Researcher: Our target is a DUF1453 domain-containing protein from Enterobacterales, possibly one domain of a longer chain. DUF marks a domain of unknown function. The binder is a 72-residue minibinder.
Target sequence: MDMAHFLRETPVWVWIMLAFLLRRGFAALYDREMAIGRLFLLPVLFLVWGTYGVITETELAGVSLTMMAAGLFAGTALGYRLWRSLPPLRNTDNPGMIIRAGTPLTLGLIVIAFSMKFTLTSALYLQPGLRSTTSFCMLFGGVTGLVDGIFWGGTLRLYLPWYSKR
Starting binder: PEEIRRRIRRRIRRRIRRRIYAPILAQILYDAKNGIIDKDEAMIQGYLILMDDDDDDDEAFVEFFIYYLAIQ

The predicted pose of the binder on its target:
């Protein structure tokens, strides 16, 4: 079994999602005006995609979802701290619009998140029996939750101060 | 004032694009669900429709992706 064979069997929609995520990461490098609700775009996407992955990739979905919840909590705390130095959201003349400061952190986390997911999925490809082992199901769920939590924590770091001062 | 006009124009264009493409996207998902088109082709078409070079509609694409996962 080699990596080339795994890459060829990866569905095209996964690569399209990578393209979408990279466009979002590169856009995040610069200050940009956006609707306030757009802050939650990536956290919601990773939550849905992660939950789908846990349900479809692991046989002990209960264990995996429990670990995902724990990871989500821990990741939210970590993400909140990670974004603590970023400038706060700035208001604009246009109601419901804000300016989000640029950062390379978002792109870096997207690359890390996709790499971790790809690694876990390739491990399942090489050893399909892992999907029924408790240790792997805990790891899969925990990593998935942690990654998503980091995005939620970062979003909350920007959103909560803005909301309290609007 | 030029920046404000550009923002308004982009918003109007996006609203018109969503109105035109909503039934097309729904048909794409329906066709993929029923096996009329390949599911990978459906995602390619959705991405190309919603992720324009000049004006990406991220919210619409994420919504499309969520429905796409539901038909898997």
């Amino acid at each position: 079994m080699d990596m080339a064979h795994f890459l060829r069997e990866t569905p095209v929609w996964v690569w399209i999602m990578l393209a979408f995520l990279l466009r979002r990461g590169f856009a995040a490098l610069y200050d940009r005006e956006m609707a306030i609700g757009r802050l939650f775009l990536l956290p919601v996407l990773f939550l849905v995609w992660g939950t789908y992955g846990v349900i479809t990739e692991t046989e002990l979905a209960g264990v995996s979802l429990t670990m995902m919840a724990a990871g989500l909590f821990a990741g939210t705390a970590l993400g909140y701290r990670l974004w603590r130095s970023l400038p706060p959201l700035r208001n604009t003349d246009n109601p419901g619009m804000i300016i989000r400061a640029g950062t390379p952190l978002t792109l870096g986390l997207i690359v890390i998140a996709f790499s971790m997911k790809f690694t876990l999925t390739s491990a399942l490809y090489l050893q399909p029996g892992l999907r029924s082992t408790t240790s792997f199901c805990m790891l899969f769920g925990g990593v998935t939750g942690l990654v998503d939590g980091i995005f939620w924590g970062g979003t909350l770091r920007l959103y909560l101060p803005w909301y309290s001062k609007r | 004032p030029e920046e404000i006009r550009r923002r308004i124009r982009r918003r109007i264009r996006r609203r018109i694009r969503r109105r035109i493409y909503a039934p097309i996207l729904a048909q794409i998902l329906y066709d993929a669900k029923n096996g009329i088109i390949d599911k990978d082709e459906a995602m390619i078409q959705g991405y190309l429709i919603l992720m324009d070079d000049d004006d990406d509609d991220d919210e619409a694409f994420v919504e499309f992706f969520i429905y796409y996962l539901a038909i898997q």
What does the site look like, and how far can your answers be trusted?

Modeller: Every structure and every binding outcome here is computed, not measured, so whether any design really binds is unknown. The site lies mostly on target helices. One part is greasy and aromatic: V12, W13, I16, M17, A19 and F20, then L41, L45, V48, W49 and Y52. Beside it sits a positive patch, R23, R24 and R38. E33 lies in a strand, and P11 and N94 in loops. In the starting model, binder helices 2 and 3 cover most of this. M43, I44 and Y47 meet the V12–F20 stretch, F61, V62 and F65 fill the greasy centre, and D56, D58 and E59 pair with the arginines. The starting design is the first incumbent.

Researcher: Take I44L/M51L, in helix 2 and the loop after it. Does this mutant bind the target more tightly or more loosely than the incumbent?

Modeller: Neither; it is predicted to bind about as well, so the starting design stays the incumbent. I44 rests against the target's V12 and I16, and L44 keeps only I16. M51 touches F20 and R23, and L51 keeps only R23. The likely reason for so little change is that both swaps trade one greasy side chain for another of similar size.

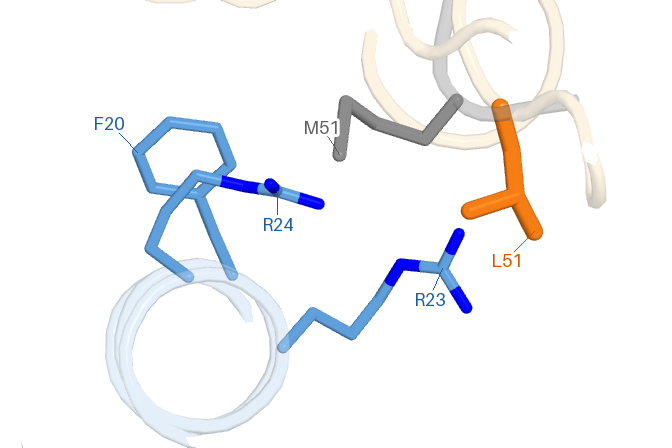
Close-up of M51L, with the old side chain in gray, the new one in orange and the target's F20, R23 and R24 in blue. Here and below, any dashes link polar atoms that lie close in one sampled model; the discussion ignores those that don't recur across predictions.

Researcher: Next is P1G, at the very start of the binder chain. What is the expected binding outcome relative to the incumbent?

Modeller: Likely improved, so the P1G mutant becomes the incumbent. Neither P1 nor G1 has a steady contact with the target, so the contacts don't explain the gain.

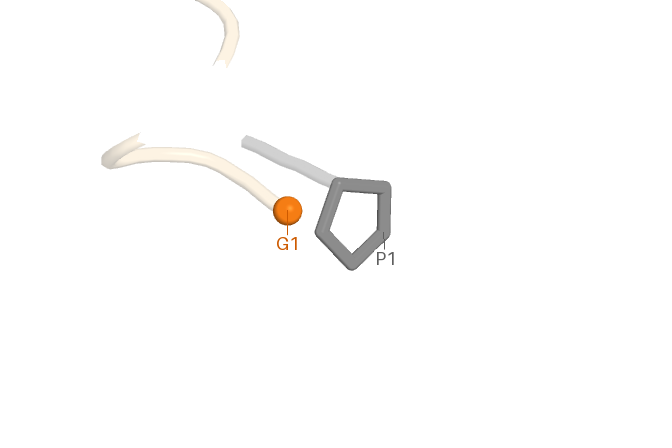
Close-up of P1G, with no target residue close enough to be drawn.

Researcher: Now I4P/Y68W, one change near the start of helix 1 and one in helix 3. In what direction, if any, does the pair move binding?

Modeller: Upward, by prediction, and both changes are carried forward. Position 4 has no steady target contact before or after. Y68 sits against the target's W13, and W68 stays there. Elsewhere, binder D40 gains a hydrogen bond to the backbone of W13, and M43 gains contact with M17. Tryptophan's larger aromatic surface plausibly suits W13, but the two changes come together, so neither can claim the gain.

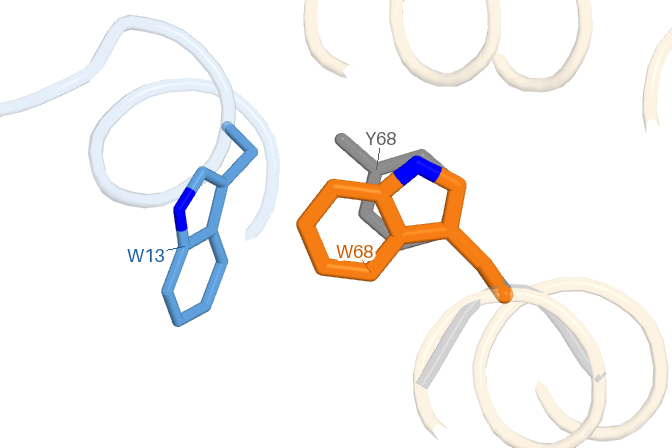
Close-up of Y68W beside the target's W13.

Researcher: Can I order D56V/F61Y, in the loop before helix 3 and in helix 3 itself, without worrying about losing binding?

Modeller: No, binding likely drops, and the incumbent stays. D56 forms salt bridges with the target's R23 and R24, while V56 has no steady contact. Y61 still touches M17 and F20, as F61 does. M43 loses M17, and M51 loses R23. Losing a negative charge beside two arginines is a plausible cause, though F61Y may share the blame.

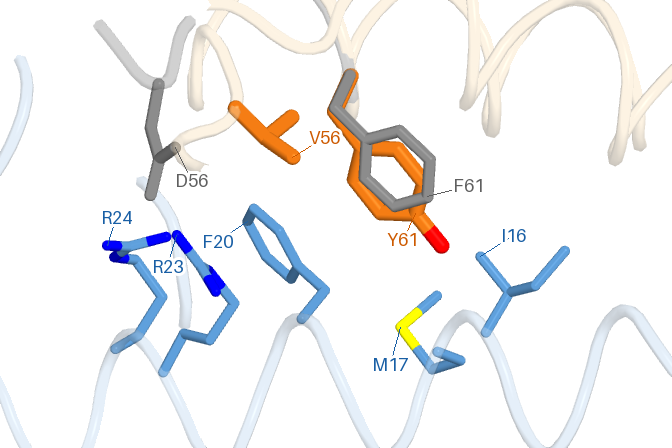
Close-up of F61Y and D56V, with the target's I16, M17, F20, R23 and R24.

Researcher: If E3S is made, near the start of the chain, does the binder lose its grip on the target?

Modeller: No, its predicted grip stays about the same, and the incumbent is unchanged. Neither E3 nor S3 has a steady target contact, which probably explains why the swap matters so little.

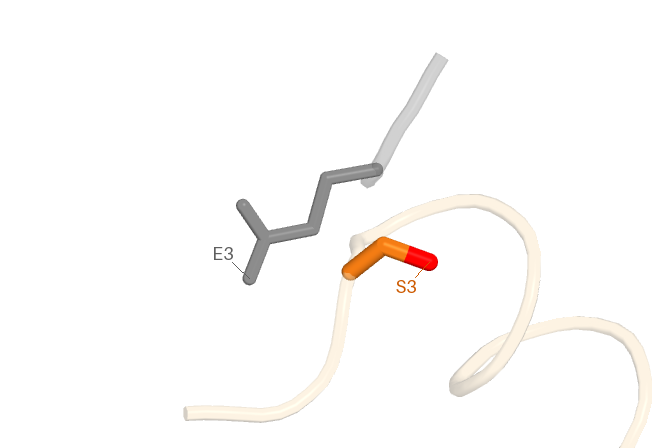
Close-up of E3S, with no target residue close enough to be drawn.

Researcher: What about E3S/R11E, which adds a charge reversal in helix 1? Is that tighter or looser than the incumbent?

Modeller: Neither; the model expects it to bind about as well, and the incumbent holds its place. R11 only grazes the target's N94 and M97, and E11 has no steady contact. With so little touching at either position, even a reversed charge probably has little to act on.

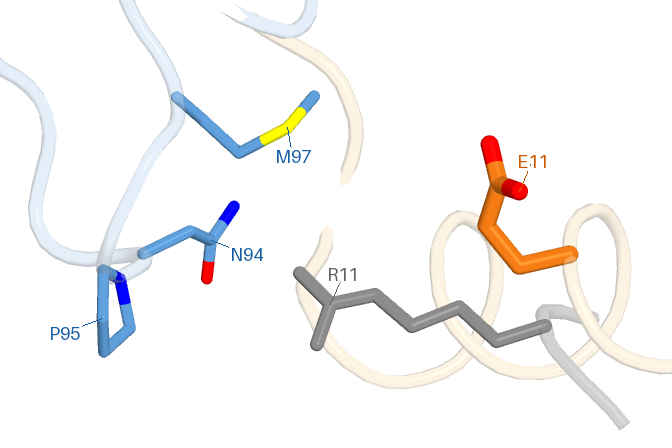
Close-up of R11E, with the target's N94, P95 and M97.

Researcher: And Y21N/D58S, at the end of helix 1 and in helix 3? What outcome do you expect against the incumbent?

Modeller: Likely improved, so this mutant takes over as the incumbent. Position 21 has no steady target contact either way. D58 forms salt bridges with the target's R24 and R38 and also touches F20 and L41. S58 swaps the salt bridges for hydrogen bonds to the same two arginines, keeps F20 and gives up L41. Y47 gains a hydrogen bond to R23. Serine is small and still polar, which may be enough here, but the pair doesn't show which change helps.

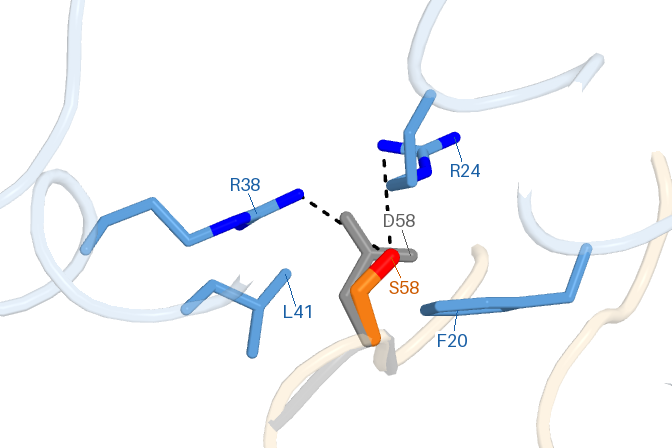
Close-up of D58S, with the target's F20, R24, R38 and L41.

Researcher: In what direction does D53L, in the acidic loop before helix 3, move binding?

Modeller: No direction; it is predicted to stay put, and so does the incumbent. D53 barely meets the target's R23, and L53 does no more. The acid isn't forming a salt bridge, so little is probably lost with its charge.

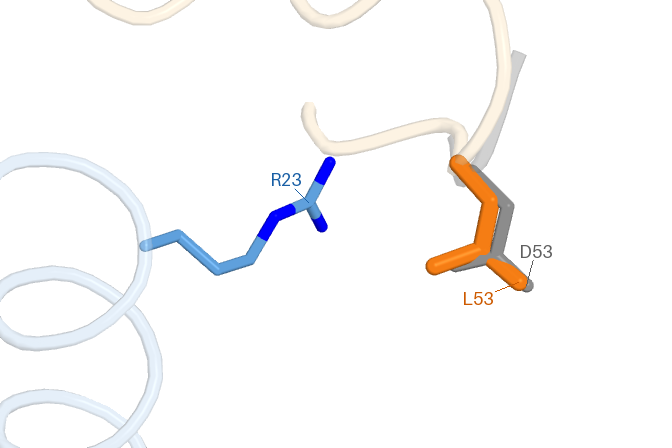
Close-up of D53L beside the target's R23.

Researcher: Can I order Y47F/D56S, one change in helix 2 and one in the acidic loop, and expect binding to hold?

Modeller: No, binding likely drops, and the incumbent stays. Y47 touches the target's I16 and F20 and hydrogen-bonds to R23; F47 keeps only I16. D56 loses its salt bridges with R23 and R24, and S56 makes no steady contact. D40 also loses its contact with V12 and its hydrogen bonds to the backbone of V12 and W13. The missing charge at 56 is a reasonable suspect, but this pair alone can't separate the two changes.

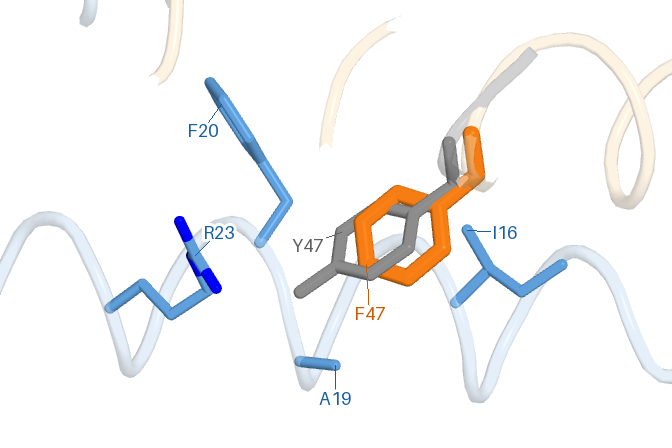
Close-up of Y47F, with the target's I16, A19, F20 and R23.

Researcher: If Y47W/L69Y is made, in helices 2 and 3, does the binder lose its grip?

Modeller: Yes, its grip is expected to loosen by a large margin, so the incumbent stays. W47 touches more of the target than Y47 does, adding A19 to I16, F20 and R23, but the hydrogen bond to R23 is gone. Y69 reaches W13 and W49 as well as Y52, the one residue L69 touches. F61 gains I16, yet D40 loses V12 and its backbone hydrogen bonds to V12 and W13. The bulkier side chains may be displacing D40, and more contact evidently doesn't mean better predicted binding.

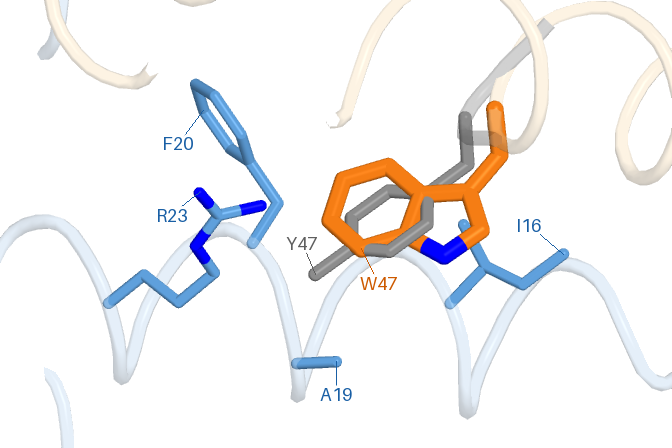
Close-up of Y47W, with the target's I16, A19, F20 and R23.

Researcher: Does F61I, in helix 3, bind more tightly or more loosely than the incumbent?

Modeller: More loosely, by prediction, and the incumbent is kept. F61 lies against the target's M17 and F20, while I61 keeps only F20. D40 again loses V12 and its backbone hydrogen bonds to V12 and W13. Isoleucine has no aromatic ring and is smaller, so it probably fills this greasy spot less well.

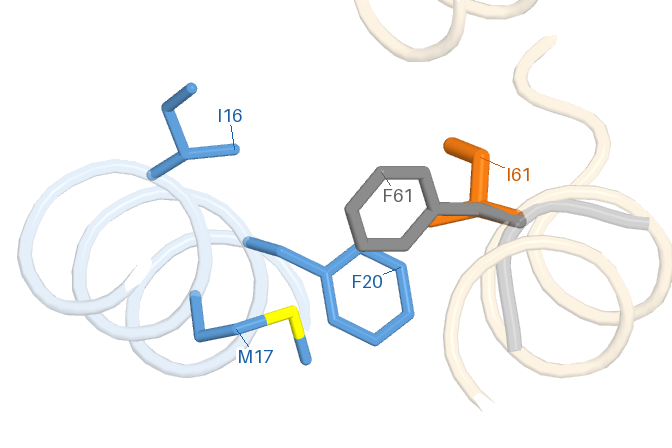
Close-up of F61I, with the target's I16, M17 and F20.

Researcher: What is the expected outcome of I44A/D53N, in helix 2 and the acidic loop?

Modeller: Likely comparable, so the incumbent doesn't change. I44 rests on the target's V12 and I16, and the much smaller A44 only brushes I16. Position 53 barely meets R23 with either residue. The contacts lost at 44 would suggest some cost, and they don't explain why none is predicted.

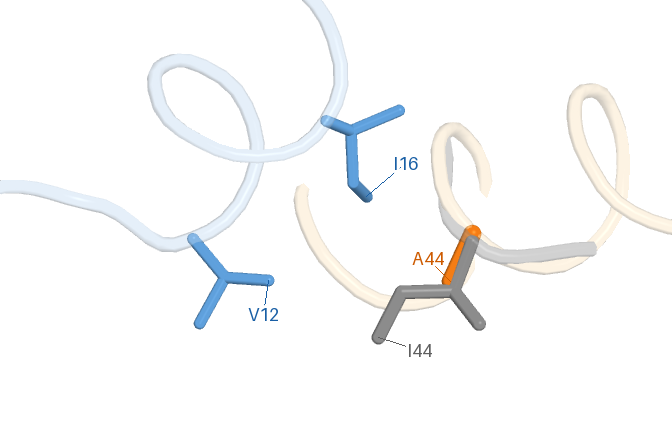
Close-up of I44A, with the target's V12 and I16.

Researcher: Now Y47W alone. Which way does it move binding?

Modeller: Downward, by prediction, and the incumbent stays. W47 again adds A19 and loses the hydrogen bond to R23. D55 gains a salt bridge with R24 and a hydrogen bond from its own backbone to R38, and F61 gains I16. Against that, D40 loses V12 and its backbone hydrogen bonds to V12 and W13. Tryptophan is probably too large here. The drop is smaller than for Y47W/L69Y, which hints that L69Y adds harm of its own.

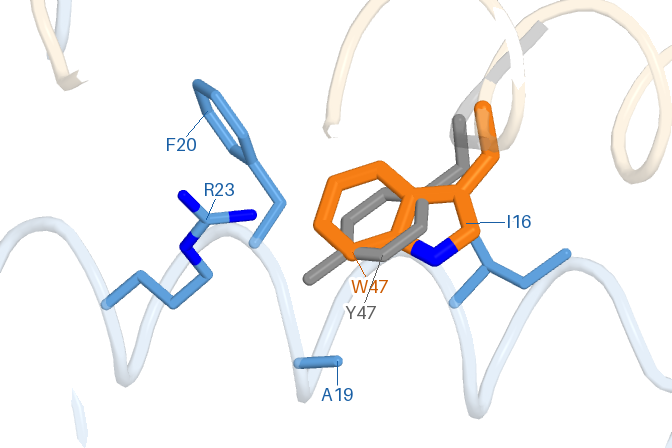
Close-up of Y47W as a single change, with the target's I16, A19, F20 and R23.

Researcher: Can I order Y47R/L69Y safely?

Modeller: No, binding likely drops, and by a large margin; the incumbent stays. The model doesn't settle on a reliable placement for this mutant, so there are no new contacts to read. What is at stake is Y47's hold on I16, F20 and R23, and L69's contact with Y52. An arginine at 47 would bring positive charge towards R23, a plausible problem, but L69Y changes too.

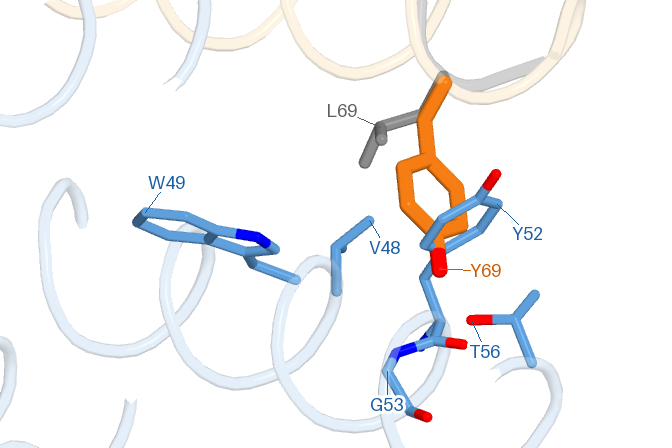
Close-up of L69Y, the mutant laid onto the earlier design's pose, with the target's V48, W49, Y52, G53 and T56.

Researcher: If Y47F is made by itself, does the grip loosen?

Modeller: No, its predicted grip stays about the same, and the incumbent stands. F47 keeps I16 and F20 and loses only the hydrogen bond to R23, while D56 gains contact with R23. The aromatic ring probably matters more here than the hydroxyl. This also shifts suspicion for the Y47F/D56S drop towards D56S, unless the two changes interact.

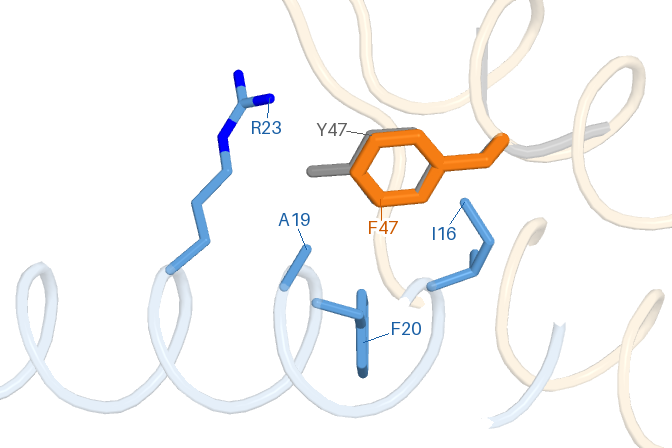
Close-up of Y47F as a single change, with the target's I16, A19, F20 and R23.

Researcher: And Y47E/M51K, in helix 2 and the loop after it? Tighter or looser?

Modeller: Far looser, by prediction, so the incumbent stays. E47 forms a salt bridge with R23 but loses F20. M51 touches F20 and R23 and hydrogen-bonds to R23 through its backbone, whereas K51 has no steady contact. D56 gains a salt bridge with R38 and F61 gains I16, but D40 loses V12 and its backbone hydrogen bonds to V12 and W13. Putting charged side chains where greasy ones meet F20 is a likely cause, shared between the two changes.

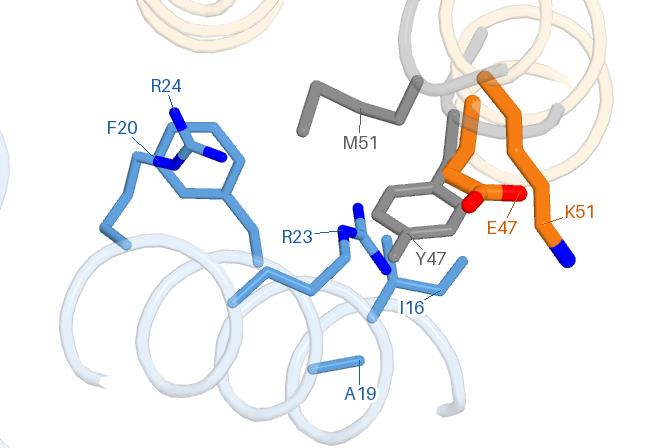
Close-up of Y47E and M51K, with the target's I16, A19, F20, R23 and R24.

Researcher: What do you expect from D40I, in helix 2?

Modeller: Likely impaired, and the incumbent is kept. D40 touches V12 and its side chain hydrogen-bonds to the backbone of V12 and W13. I40 touches both residues but can't make those hydrogen bonds, which is probably what costs it.

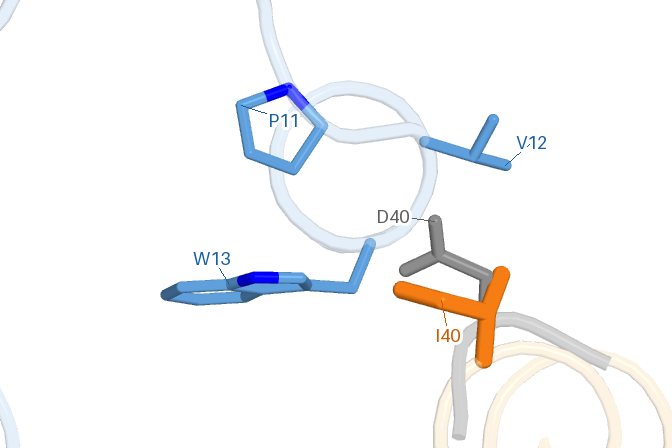
Close-up of D40I, with the target's P11, V12 and W13.

Researcher: Finally, R7V/F65P, in helices 1 and 3. Which direction?

Modeller: Downward, by prediction, so the incumbent stands. The whole binder shifts on the target. R7 leaves N94, and V7 only grazes E33. F65 touches W13, M17, L45 and W49, while P65 touches M17 and F20. R11 gains salt bridges with E33 and D93, but D40 loses its backbone hydrogen bonds and M43 loses W13. Proline tends to disrupt a helix and has no aromatic ring, so F65P is a plausible culprit, though R7V isn't cleared.

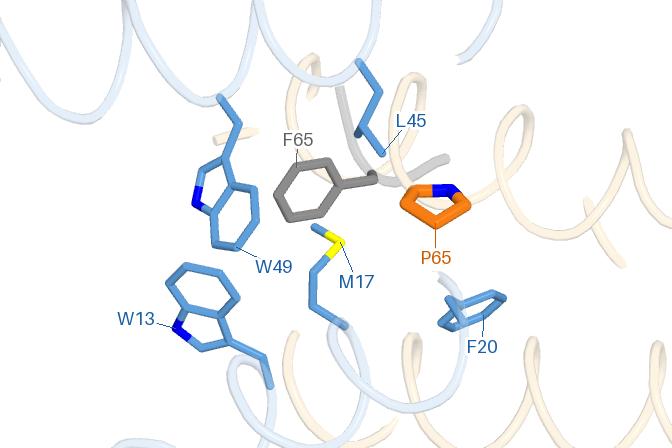
Close-up of F65P, with the target's W13, M17, F20, L45 and W49.

Researcher: So which design ends up best?

Modeller: The one carrying P1G, I4P, Y21N, D58S and Y68W, predicted to bind far better than the start.
Final binder: GEEPRRRIRRRIRRRIRRRINAPILAQILYDAKNGIIDKDEAMIQGYLILMDDDDDDSEAFVEFFIYWLAIQ

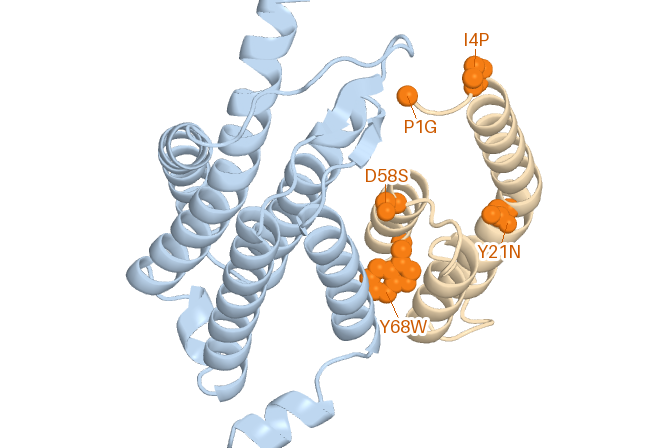
The whole final complex, target in pale blue and binder in pale orange, with the side chains that differ from the start as orange spheres.

Researcher: What does this target want from a binder?

Modeller: The predictions favor a greasy, aromatic core with a few well-placed polar groups. Position 61 wants phenylalanine against M17 and F20: isoleucine alone is worse, and tyrosine appears only in a losing pair. Position 47 wants a mid-sized aromatic, tyrosine or phenylalanine. Tryptophan alone is worse, and arginine and glutamate appear only in pairs that do far worse. F65 is best left as it is, since proline there comes with a drop, though alongside R7V. L69 also looks worth keeping, as tyrosine appears only in pairs that do far worse. Tryptophan at 68 suits W13 in the model, but its gain is shared with I4P.

Among the polar positions, D40 should keep its hydrogen bonds to the backbone of V12 and W13; a greasy replacement costs binding. An acid at 56 looks valuable beside R23 and R24, because both mutants lacking it do worse, each with a second change. Not every acid there is needed: serine at 58 sits in a winning pair, and D53 can become leucine at no predicted cost.

Position 44 seems forgiving of leucine or alanine, and 51 of leucine, though each is tried only in pairs. Positions 3 and 11 also look free to vary. The main things to avoid are oversized or charged side chains at 47, greasy ones at 40, and losing the acid at 56. The gain from P1G is a reminder that some predicted effects have no visible cause at the interface.